# Nanobody design against a DUF1871 family protein

A loop tyrosine is the landmark of this site on a DUF1871 family protein, alongside two phenylalanines and helices bearing both acidic and basic side chains. All structures here are models, and each mutation's effect on binding is calculated, not measured.

Target sequence: MSVNRGFKLFRNEIRCIINKYDPFHLTNYGAPEDEYDAEVDRVLSFLVNKKNDRPLYEQIKQVFFDSFGKDVLFCNYKKLAKELREVCKKYKY

Starting nanobody: QVQLVETGGGLVQPGGSLRLSCAASGFTISDVRSGWARQVPGKGLEWVSYIDRKGNPYYQDSVKGRFTISRDNAKSTVYLQMNSLKPEDTAVYYCATRHYSYDLGFYKMSWGQGTQVTVSS

Modelled complex:
Amino acid sequence: MSVNRGFKLFRNEIRCIINKYDPFHLTNYGAPEDEYDAEVDRVLSFLVNKKNDRPLYEQIKQVFFDSFGKDVLFCNYKKLAKELREVCKKYKY
Amino acid sequence: QVQLVETGGGLVQPGGSLRLSCAASGFTISDVRSGWARQVPGKGLEWVSYIDRKGNPYYQDSVKGRFTISRDNAKSTVYLQMNSLKPEDTAVYYCATRHYSYDLGFYKMSWGQGTQVTVSS
């Protein structure tokens, strides 16, 4: 019996994309695939709830800044946000 | 209060060794991931090594075979043994760990103040 198989697939795709962009050079440098899961879950909240009028890339950037406390510009947050939005469309979120 | 205090940096010649220490307080170090990052002048921050909750070490490719991370749970301390140092290892080295933030309700990264490592003739 599957309680929420579709959301698990959606979450996994979001995690994979976030790991690909790797804002702090962790997951592409040997960290486990769940290293950013705290940030993944906070980003998922923004993607599902859609309660904020700020651009998605700004919300994602803020999640990582809040978690890491450093202004690190390794990541194209605009491109990341675009890819995450496409996954949202795919899963009808 | 979560605190991380790095020691052991300094000036060393190429081929030399240094041992960095990171004394942690305010949390149980074996419950979290912890490790080392560095910032090279004119470049962004990059991870060097970390140790997971089970004690498994991980290394960036450029330091594999030269650096060793370890953790002493009883002393609440993480170490980075750096051997065969090269000028390209020159950086400020930061201890970092994820800890639970009761104010925020999730794990966040905490950083020490940093310790300078300079590898130069």
């Amino acid at each position: 019996m599957s309680v929420n198989r579709g959301f698990k697939l959606f979450r996994n795709e979001i995690r994979c994309i976030i790991n690909k962009y790797d804002p702090f050079h962790l997951t592409n440098y040997g960290a486990p695939e769940d290293e950013y899961d705290a940030e993944v879950d906070r980003v998922l909240s923004f993607l599902v709830n859609k309660k904020n009028d700020r651009p998605l890339y700004e919300q994602i950037k803020q999640v990582f800044f809040d978690s890491f406390g450093k202004d690190v510009l390794f990541c194209n947050y605009k491109k990341l946000a675009k890819e995450l939005r496409e996954v949202c469309k795919k899963y009808k979120y | 209060q979560v605190q991380l205090v790095e020691t052991g940096g300094g000036l060393v010649q190429p081929g030399g060794s240094l041992r960095l220490s990171c004394a942690a307080s305010g949390f149980t170090i074996s419950d979290v991931r912890s490790g080392w990052a560095r910032q090279v002048p004119g470049k962004g921050l990059e991870w060097v090594s970390y140790i997971d909750r089970k004690g498994n070490p991980y290394y960036q490719d450029s330091v594999k075979g030269r650096f060793t991370i370890s953790r002493d749970n009883a002393k609440s301390t993480v170490y980075l043994q750096m051997n065969s140092l090269k000028p390209e290892d020159t950086a400020v080295y930061y201890c970092a760990t994820r800890h639970y933030s009761y104010d925020l309700g999730f794990y966040k990264m905490s950083w020490g103040q940093g310790t300078q490592v300079t590898v130069s003739s």

Residues are numbered sequentially along each chain, and all mutations are in the binder. At the start, binder Arg33 in CDR1 forms salt bridges with target Asp34 and Glu35, as does Arg98 in CDR3 with Glu35 and Glu39. The binder's Trp47, Tyr50 and Gln60 lie against the target loop around Tyr29, while its Phe106, Lys108, Met109 and Trp111 cover target Arg42, Ser67, Phe68 and Lys70.

## Design 1

R33V, Y50W and Y59F are predicted to leave binding about the same. Val33 gives up both salt bridges, Trp50 in CDR2 trades target Ala31 and Pro32 for Leu26, and Phe59 makes no lasting contact. New contacts may compensate: binder Arg53 pairs with Asp34, and Trp47 reaches target Tyr29 and the Phe24 backbone.

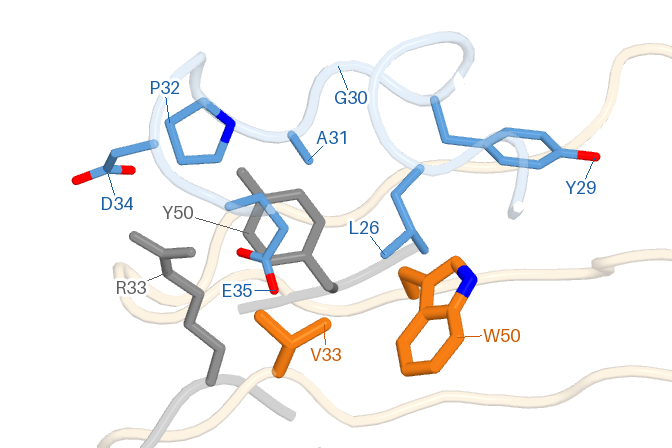
Y50W and R33V near target Leu26, Pro32 and Glu35, with old side chains gray, new ones orange and target residues blue. In every panel, a dashed line is a polar contact in that particular model; the text counts only contacts that most of the models share.

## Design 2

Y50S with R98N is predicted to weaken binding greatly. The complex cannot be modelled reliably. Serine offers less surface to target Ala31 and Pro32, and asparagine has no charge to pair with Glu35 and Glu39, so either loss could matter.

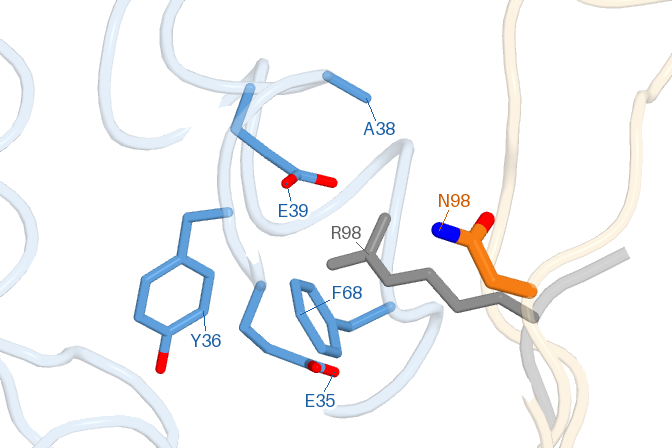
R98N beside target Glu35, Glu39 and Phe68.

## Design 3

Combining R33T, R98Y and F106W is predicted to be strongly deleterious. No dependable pose emerges. Removing both arginines that face the target's acidic patch is a likely cause, though the larger ring beside target Arg42 may contribute.

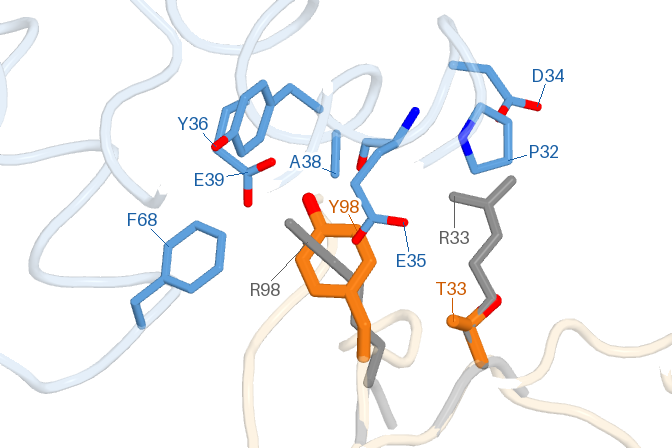
R98Y and R33T laid onto the earlier pose, near target Asp34, Glu35 and Glu39.

## Design 4

N56S, F106Y and Y107P are predicted to be neutral. In CDR3, Tyr106 still rests on target Arg42 and adds a hydrogen bond to it, while Pro107 sits against Ala38, which the old tyrosine only grazed. Position 56 in CDR2 stays out of contact.

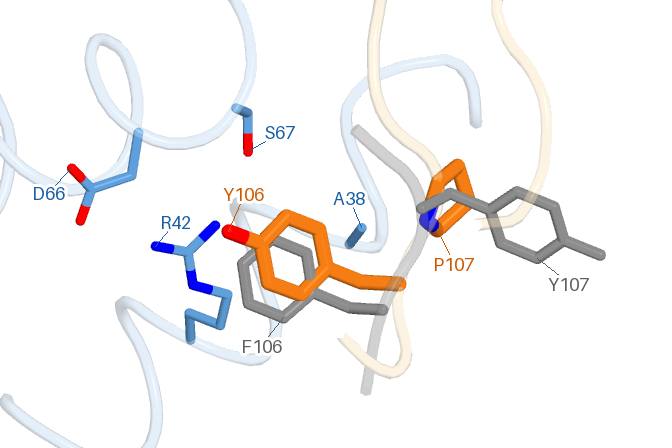
F106Y and Y107P beside target Ala38 and Arg42.

## Design 5

With F106L and K108D, binding is predicted to weaken sharply. The original residues lie against target Arg42 and Ser67, but the variant's placement is uncertain. Leucine loses the flat ring suited to an arginine neighbour, and the new aspartate may be repelled by target Asp66.

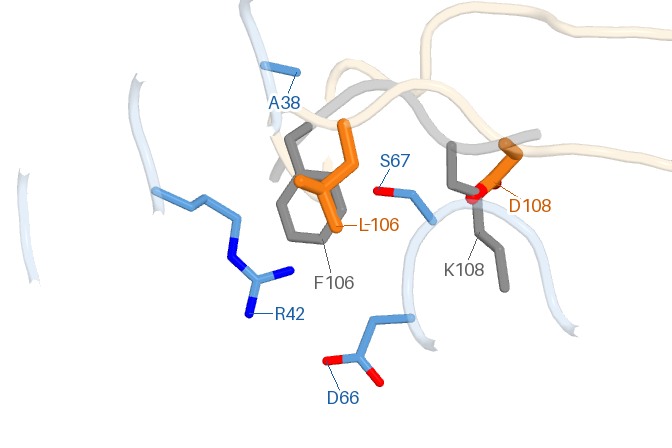
F106L and K108D near target Arg42, Asp66 and Ser67.

## Design 6

N56D, F106Y and Y107P are predicted to preserve binding. Binder Tyr106 and Pro107 repeat their design 4 contacts with Arg42 and Ala38. Serine and aspartate fare alike at position 56, as fits a side chain with no target partner.

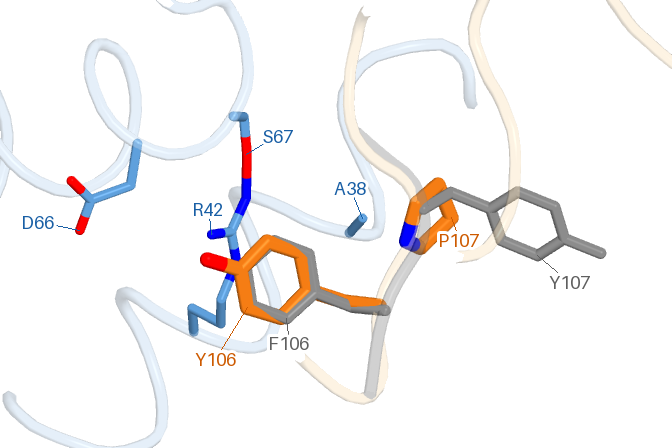
F106Y and Y107P with target Ala38, Arg42 and Ser67.

## Design 7

The pair Y59L and R98K is predicted to be neutral. Lys98 loses the arginine's Glu35 salt bridge and Phe68 packing, but still pairs with target Glu39 and hydrogen-bonds to the Glu35 backbone. Leu59 merely brushes target Gly30. Positive charge at 98 seems to matter more than exact shape.

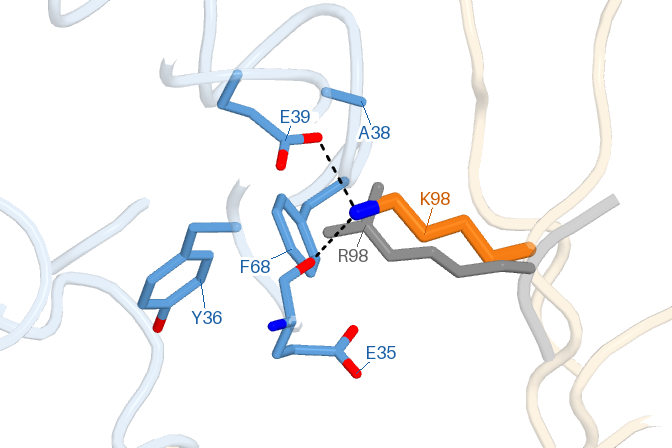
R98K beside target Glu35 and Glu39.

## Design 8

Little change in binding is predicted for R33L, Y50N and R98K. In a shifted pose, Leu33 replaces salt bridges with packing against target Leu26, Ala31 and Glu35. Asn50 exchanges ring packing for a hydrogen bond to the target's Tyr29 backbone, and Lys98 pairs with Glu35. Binder Trp47 gains contacts with Phe24 and His25, perhaps offsetting the lost charge.

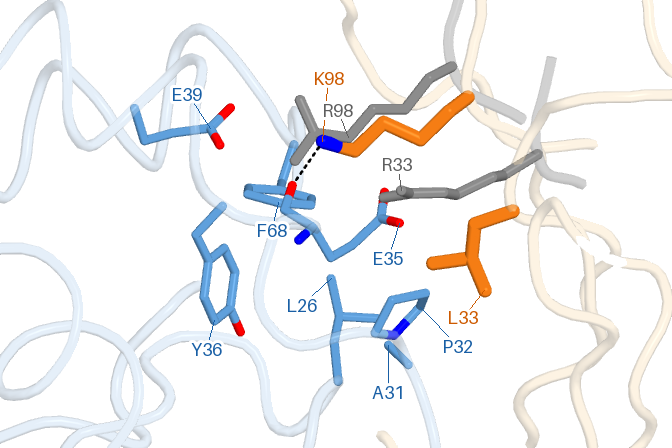
R98K and R33L among target Leu26, Ala31, Glu35 and Phe68.

## Design 9

Y50D, Y59R and K108A are predicted to weaken binding. The model settles on no clear arrangement. Asp50 would put a charge against nonpolar target Ala31 and Pro32, and Ala108 shortens the side chain that met Ser67, but neither effect can be separated from that of Arg59.

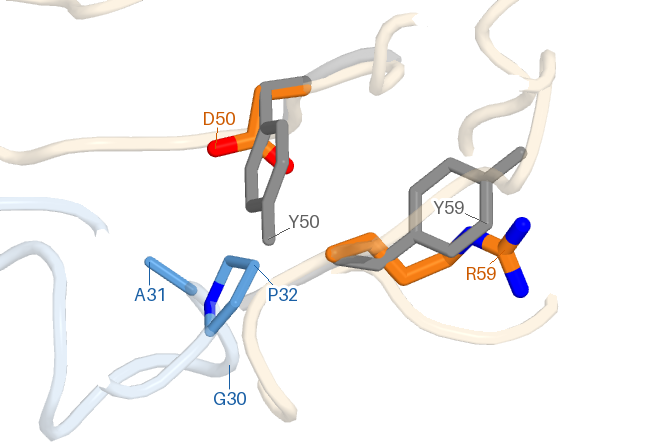
Y50D and Y59R laid onto the earlier pose, near target Gly30, Ala31 and Pro32.

## Design 10

K54D plus F106Y is predicted to have little effect. Position 54 in CDR2 has no stable target contact with either charge. Tyr106 lies on target Arg42 as phenylalanine did, this time without a hydrogen bond, suggesting that the ring is the useful part.

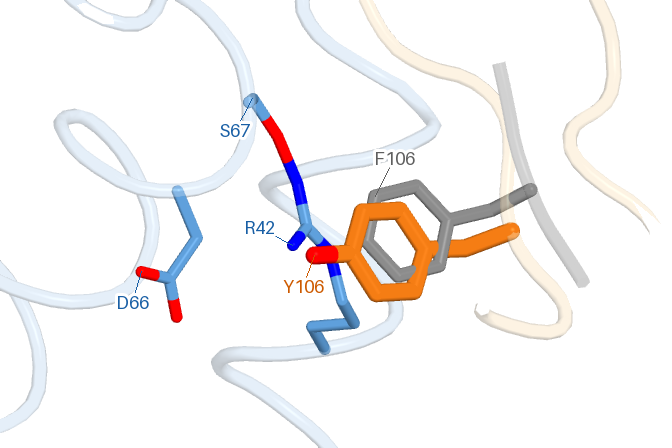
F106Y near target Arg42, Asp66 and Ser67.

## Design 11

Y50K, Y107S and M109K are predicted to be deleterious. No trustworthy pose is available. Binder Tyr107 made only glancing contacts, so the likelier problem is placing lysines where Tyr50 and Met109 covered the target's nonpolar Ala31, Pro32 and Phe68.

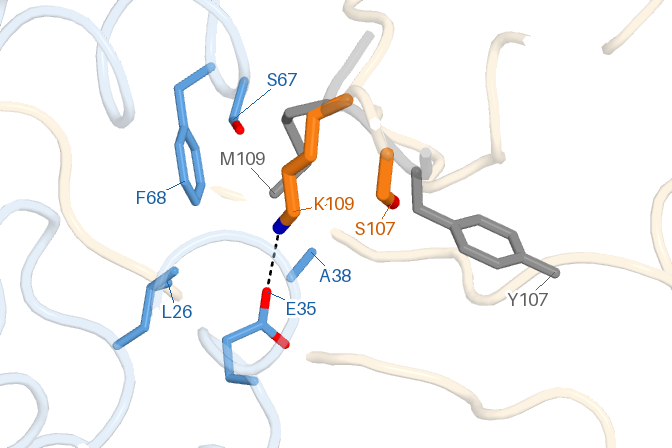
M109K and Y107S near target Ala38, Ser67 and Phe68.

## Design 12

Much weaker binding is predicted for Y59I, R98N and F106G. The binder cannot be placed with confidence. Position 59 has tolerated other hydrophobic residues, which points toward the loss of Arg98's pairing with the target glutamates, the loss of Phe106's ring against target Arg42, or both.

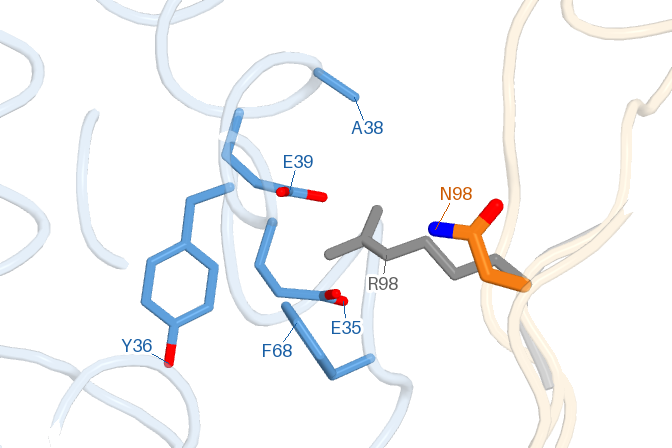
R98N laid onto the earlier pose, beside target Glu35 and Glu39.

## Design 13

Y58L, Y107P and M109F are predicted to strengthen binding, and this replaces the starting nanobody as the best design so far. Leu58 in CDR2 presses against target Gly30 and Ala31, where tyrosine hardly made contact, and Pro107 meets Ala38. Phe109 keeps the backbone hydrogen bond with target Ser67 and now sets an aromatic ring against Phe68.

Binder Trp47 gains a hydrogen bond to the Phe24 backbone, while Arg33 and Arg98 lose their salt bridges to Asp34 and Glu35, respectively. Better packing may outweigh those losses, though no single mutation can be credited.

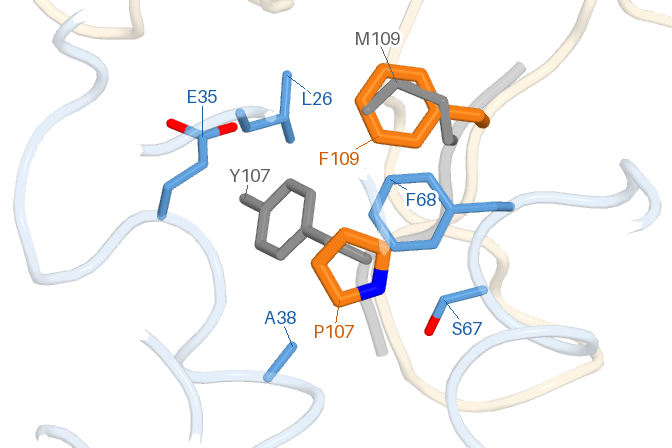
M109F and Y107P beside target Ala38, Ser67 and Phe68.

## Design 14

Added to design 13, R53N, R98W and F109V are predicted to weaken binding severely. The pose is unresolved. The mutations remove the charges that paired with target Asp34 and Glu39 and shrink the side chain covering Phe68, all plausible costs.

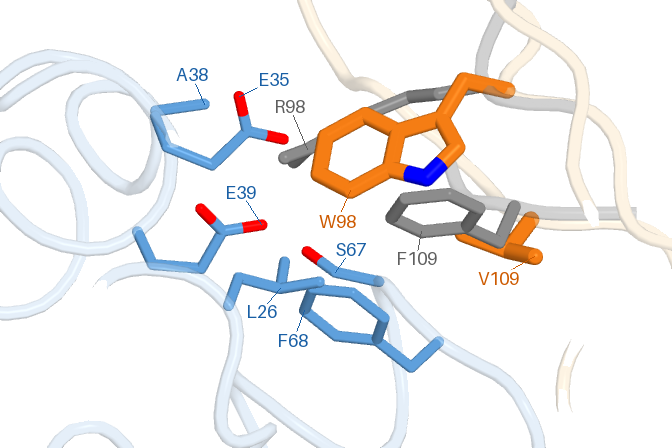
R98W and F109V near target Glu35, Glu39 and Phe68.

## Design 15

R33H and Y50H are predicted to be beneficial, and both are carried into a new best design so far. His33 drops the salt bridge to target Glu35. Tyr50, which in design 13 also contacted Glu35, gives way to a histidine lying against Tyr29.

Binder Arg98 regains Glu35, and framework Leu45 and Trp47 reach target Phe68. The benefit may come from this wider rearrangement, since His33 itself has no steady partner.

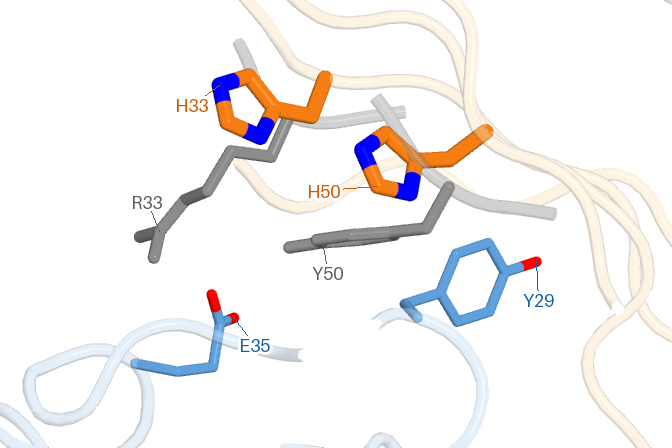
Y50H and R33H beside target Tyr29 and Glu35.

## Design 16

L58W and F106Y are predicted to be neutral relative to design 15. Trp58 rests on target Tyr29, as Leu58 now does, so extra bulk brings no evident benefit. Tyr106 gains a hydrogen bond to target Arg42 but loses the packing against Asp66.

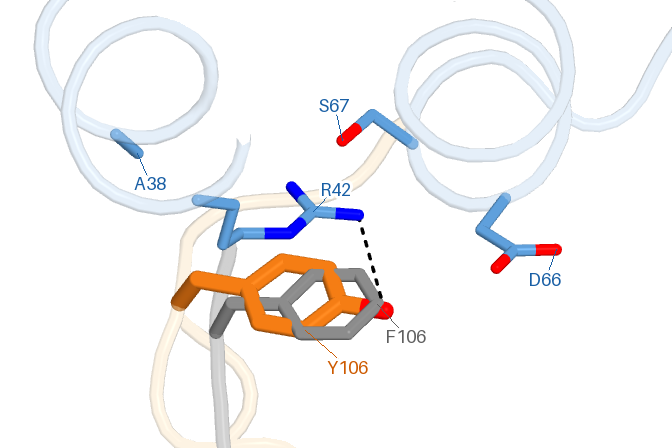
F106Y beside target Arg42 and Asp66.

## Design 17

H33R with F106Y is predicted to be strongly deleterious. Arg33 pairs with target Glu35 and lies against Pro32, while Tyr106 behaves as in design 16. The pose shifts, taking binder His50 off Tyr29, and Leu45 and Trp47 off Phe68. Earlier designs accommodate both new residues, so the cost probably lies in the packing lost with this particular combination.

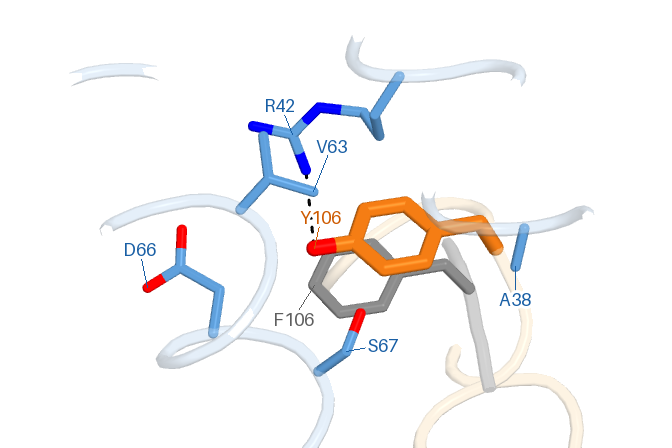
F106Y among target Arg42, Val63 and Asp66.

## Design 18

H33R, S101D and F106Y are predicted to weaken binding greatly against design 15. Binder Ser101 had no regular target contact, and replacing it with aspartate does not rescue the previous pair. The structure is too uncertain for contacts to explain more.

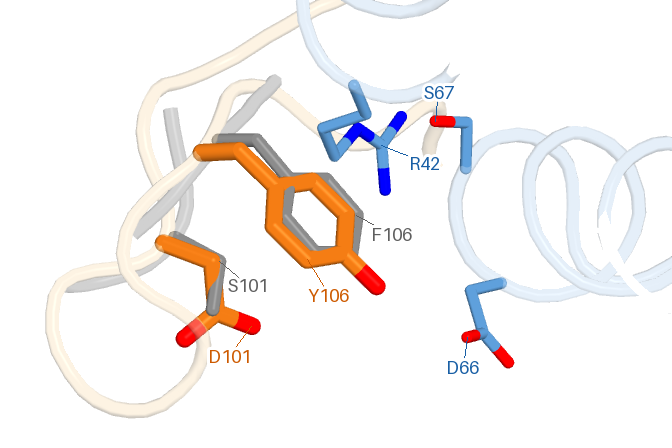
F106Y and S101D near target Arg42, Asp66 and Ser67.

## Design 19

H33R, D52L and L58V are predicted to strengthen binding over design 15, and all are kept. Unlike the unengaged histidine, Arg33 pairs with target Glu35 and hydrogen-bonds to the backbones of Tyr29 and Gly30. Leu52 skims those two loop residues, which aspartate did not steadily touch, and Val58 maintains the packing against Tyr29.

The contrast with design 17 suggests that Arg33 depends on its surroundings. Removing a negative charge from CDR2 may free it to reach the loop, but the designs also differ at positions 58 and 106.

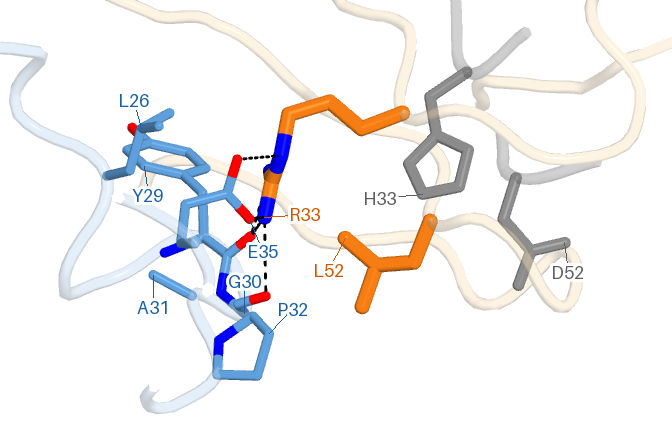
H33R and D52L beside target Tyr29, Gly30 and Glu35.

## What this target wants from a binder

Design 19 is the best overall and is predicted to bind far more strongly than the start. It carries Y50H, D52L, Y58V, Y107P and M109F, with position 33 back to arginine.

Final nanobody: QVQLVETGGGLVQPGGSLRLSCAASGFTISDVRSGWARQVPGKGLEWVSHILRKGNPVYQDSVKGRFTISRDNAKSTVYLQMNSLKPEDTAVYYCATRHYSYDLGFPKFSWGQGTQVTVSS

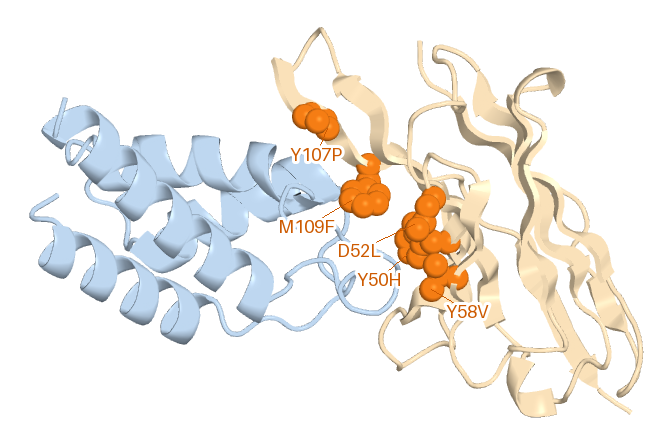
The final complex, with the target pale blue, the binder pale orange and side chains that differ from the start as orange spheres.

The predictions favor a positive side chain at binder position 98, facing target Glu35 and Glu39. Arginine serves and lysine is tolerated, whereas every design with an uncharged residue there fares far worse, though always alongside other mutations. Position 33 is more flexible, and in the best design its arginine engages both Glu35 and the loop backbone.

They also favor broad packing over the target's aromatic residues. Binder Trp47, His50 and Val58 gather around Tyr29, while Trp47, Phe109 and Trp111 cover Phe68. Those last three also hydrogen-bond to the target backbone at Phe24, Ser67 and Phe68, respectively. Phenylalanine or tyrosine at 106 suits target Arg42, Pro107 fits against Ala38, Lys108 lies on Ser67, and framework Leu45 covers Val72 and Leu73.

The computed results argue against losing the ring at 106, replacing Lys108 with alanine or aspartate, or putting a charged side chain at 50 or 109, although none of these is tested alone. The substitutions tried at 54 and 56 appear to offer little. An added salt bridge or hydrogen bond is no guarantee of a predicted gain, especially if the binder loses packing against Tyr29 and Phe68.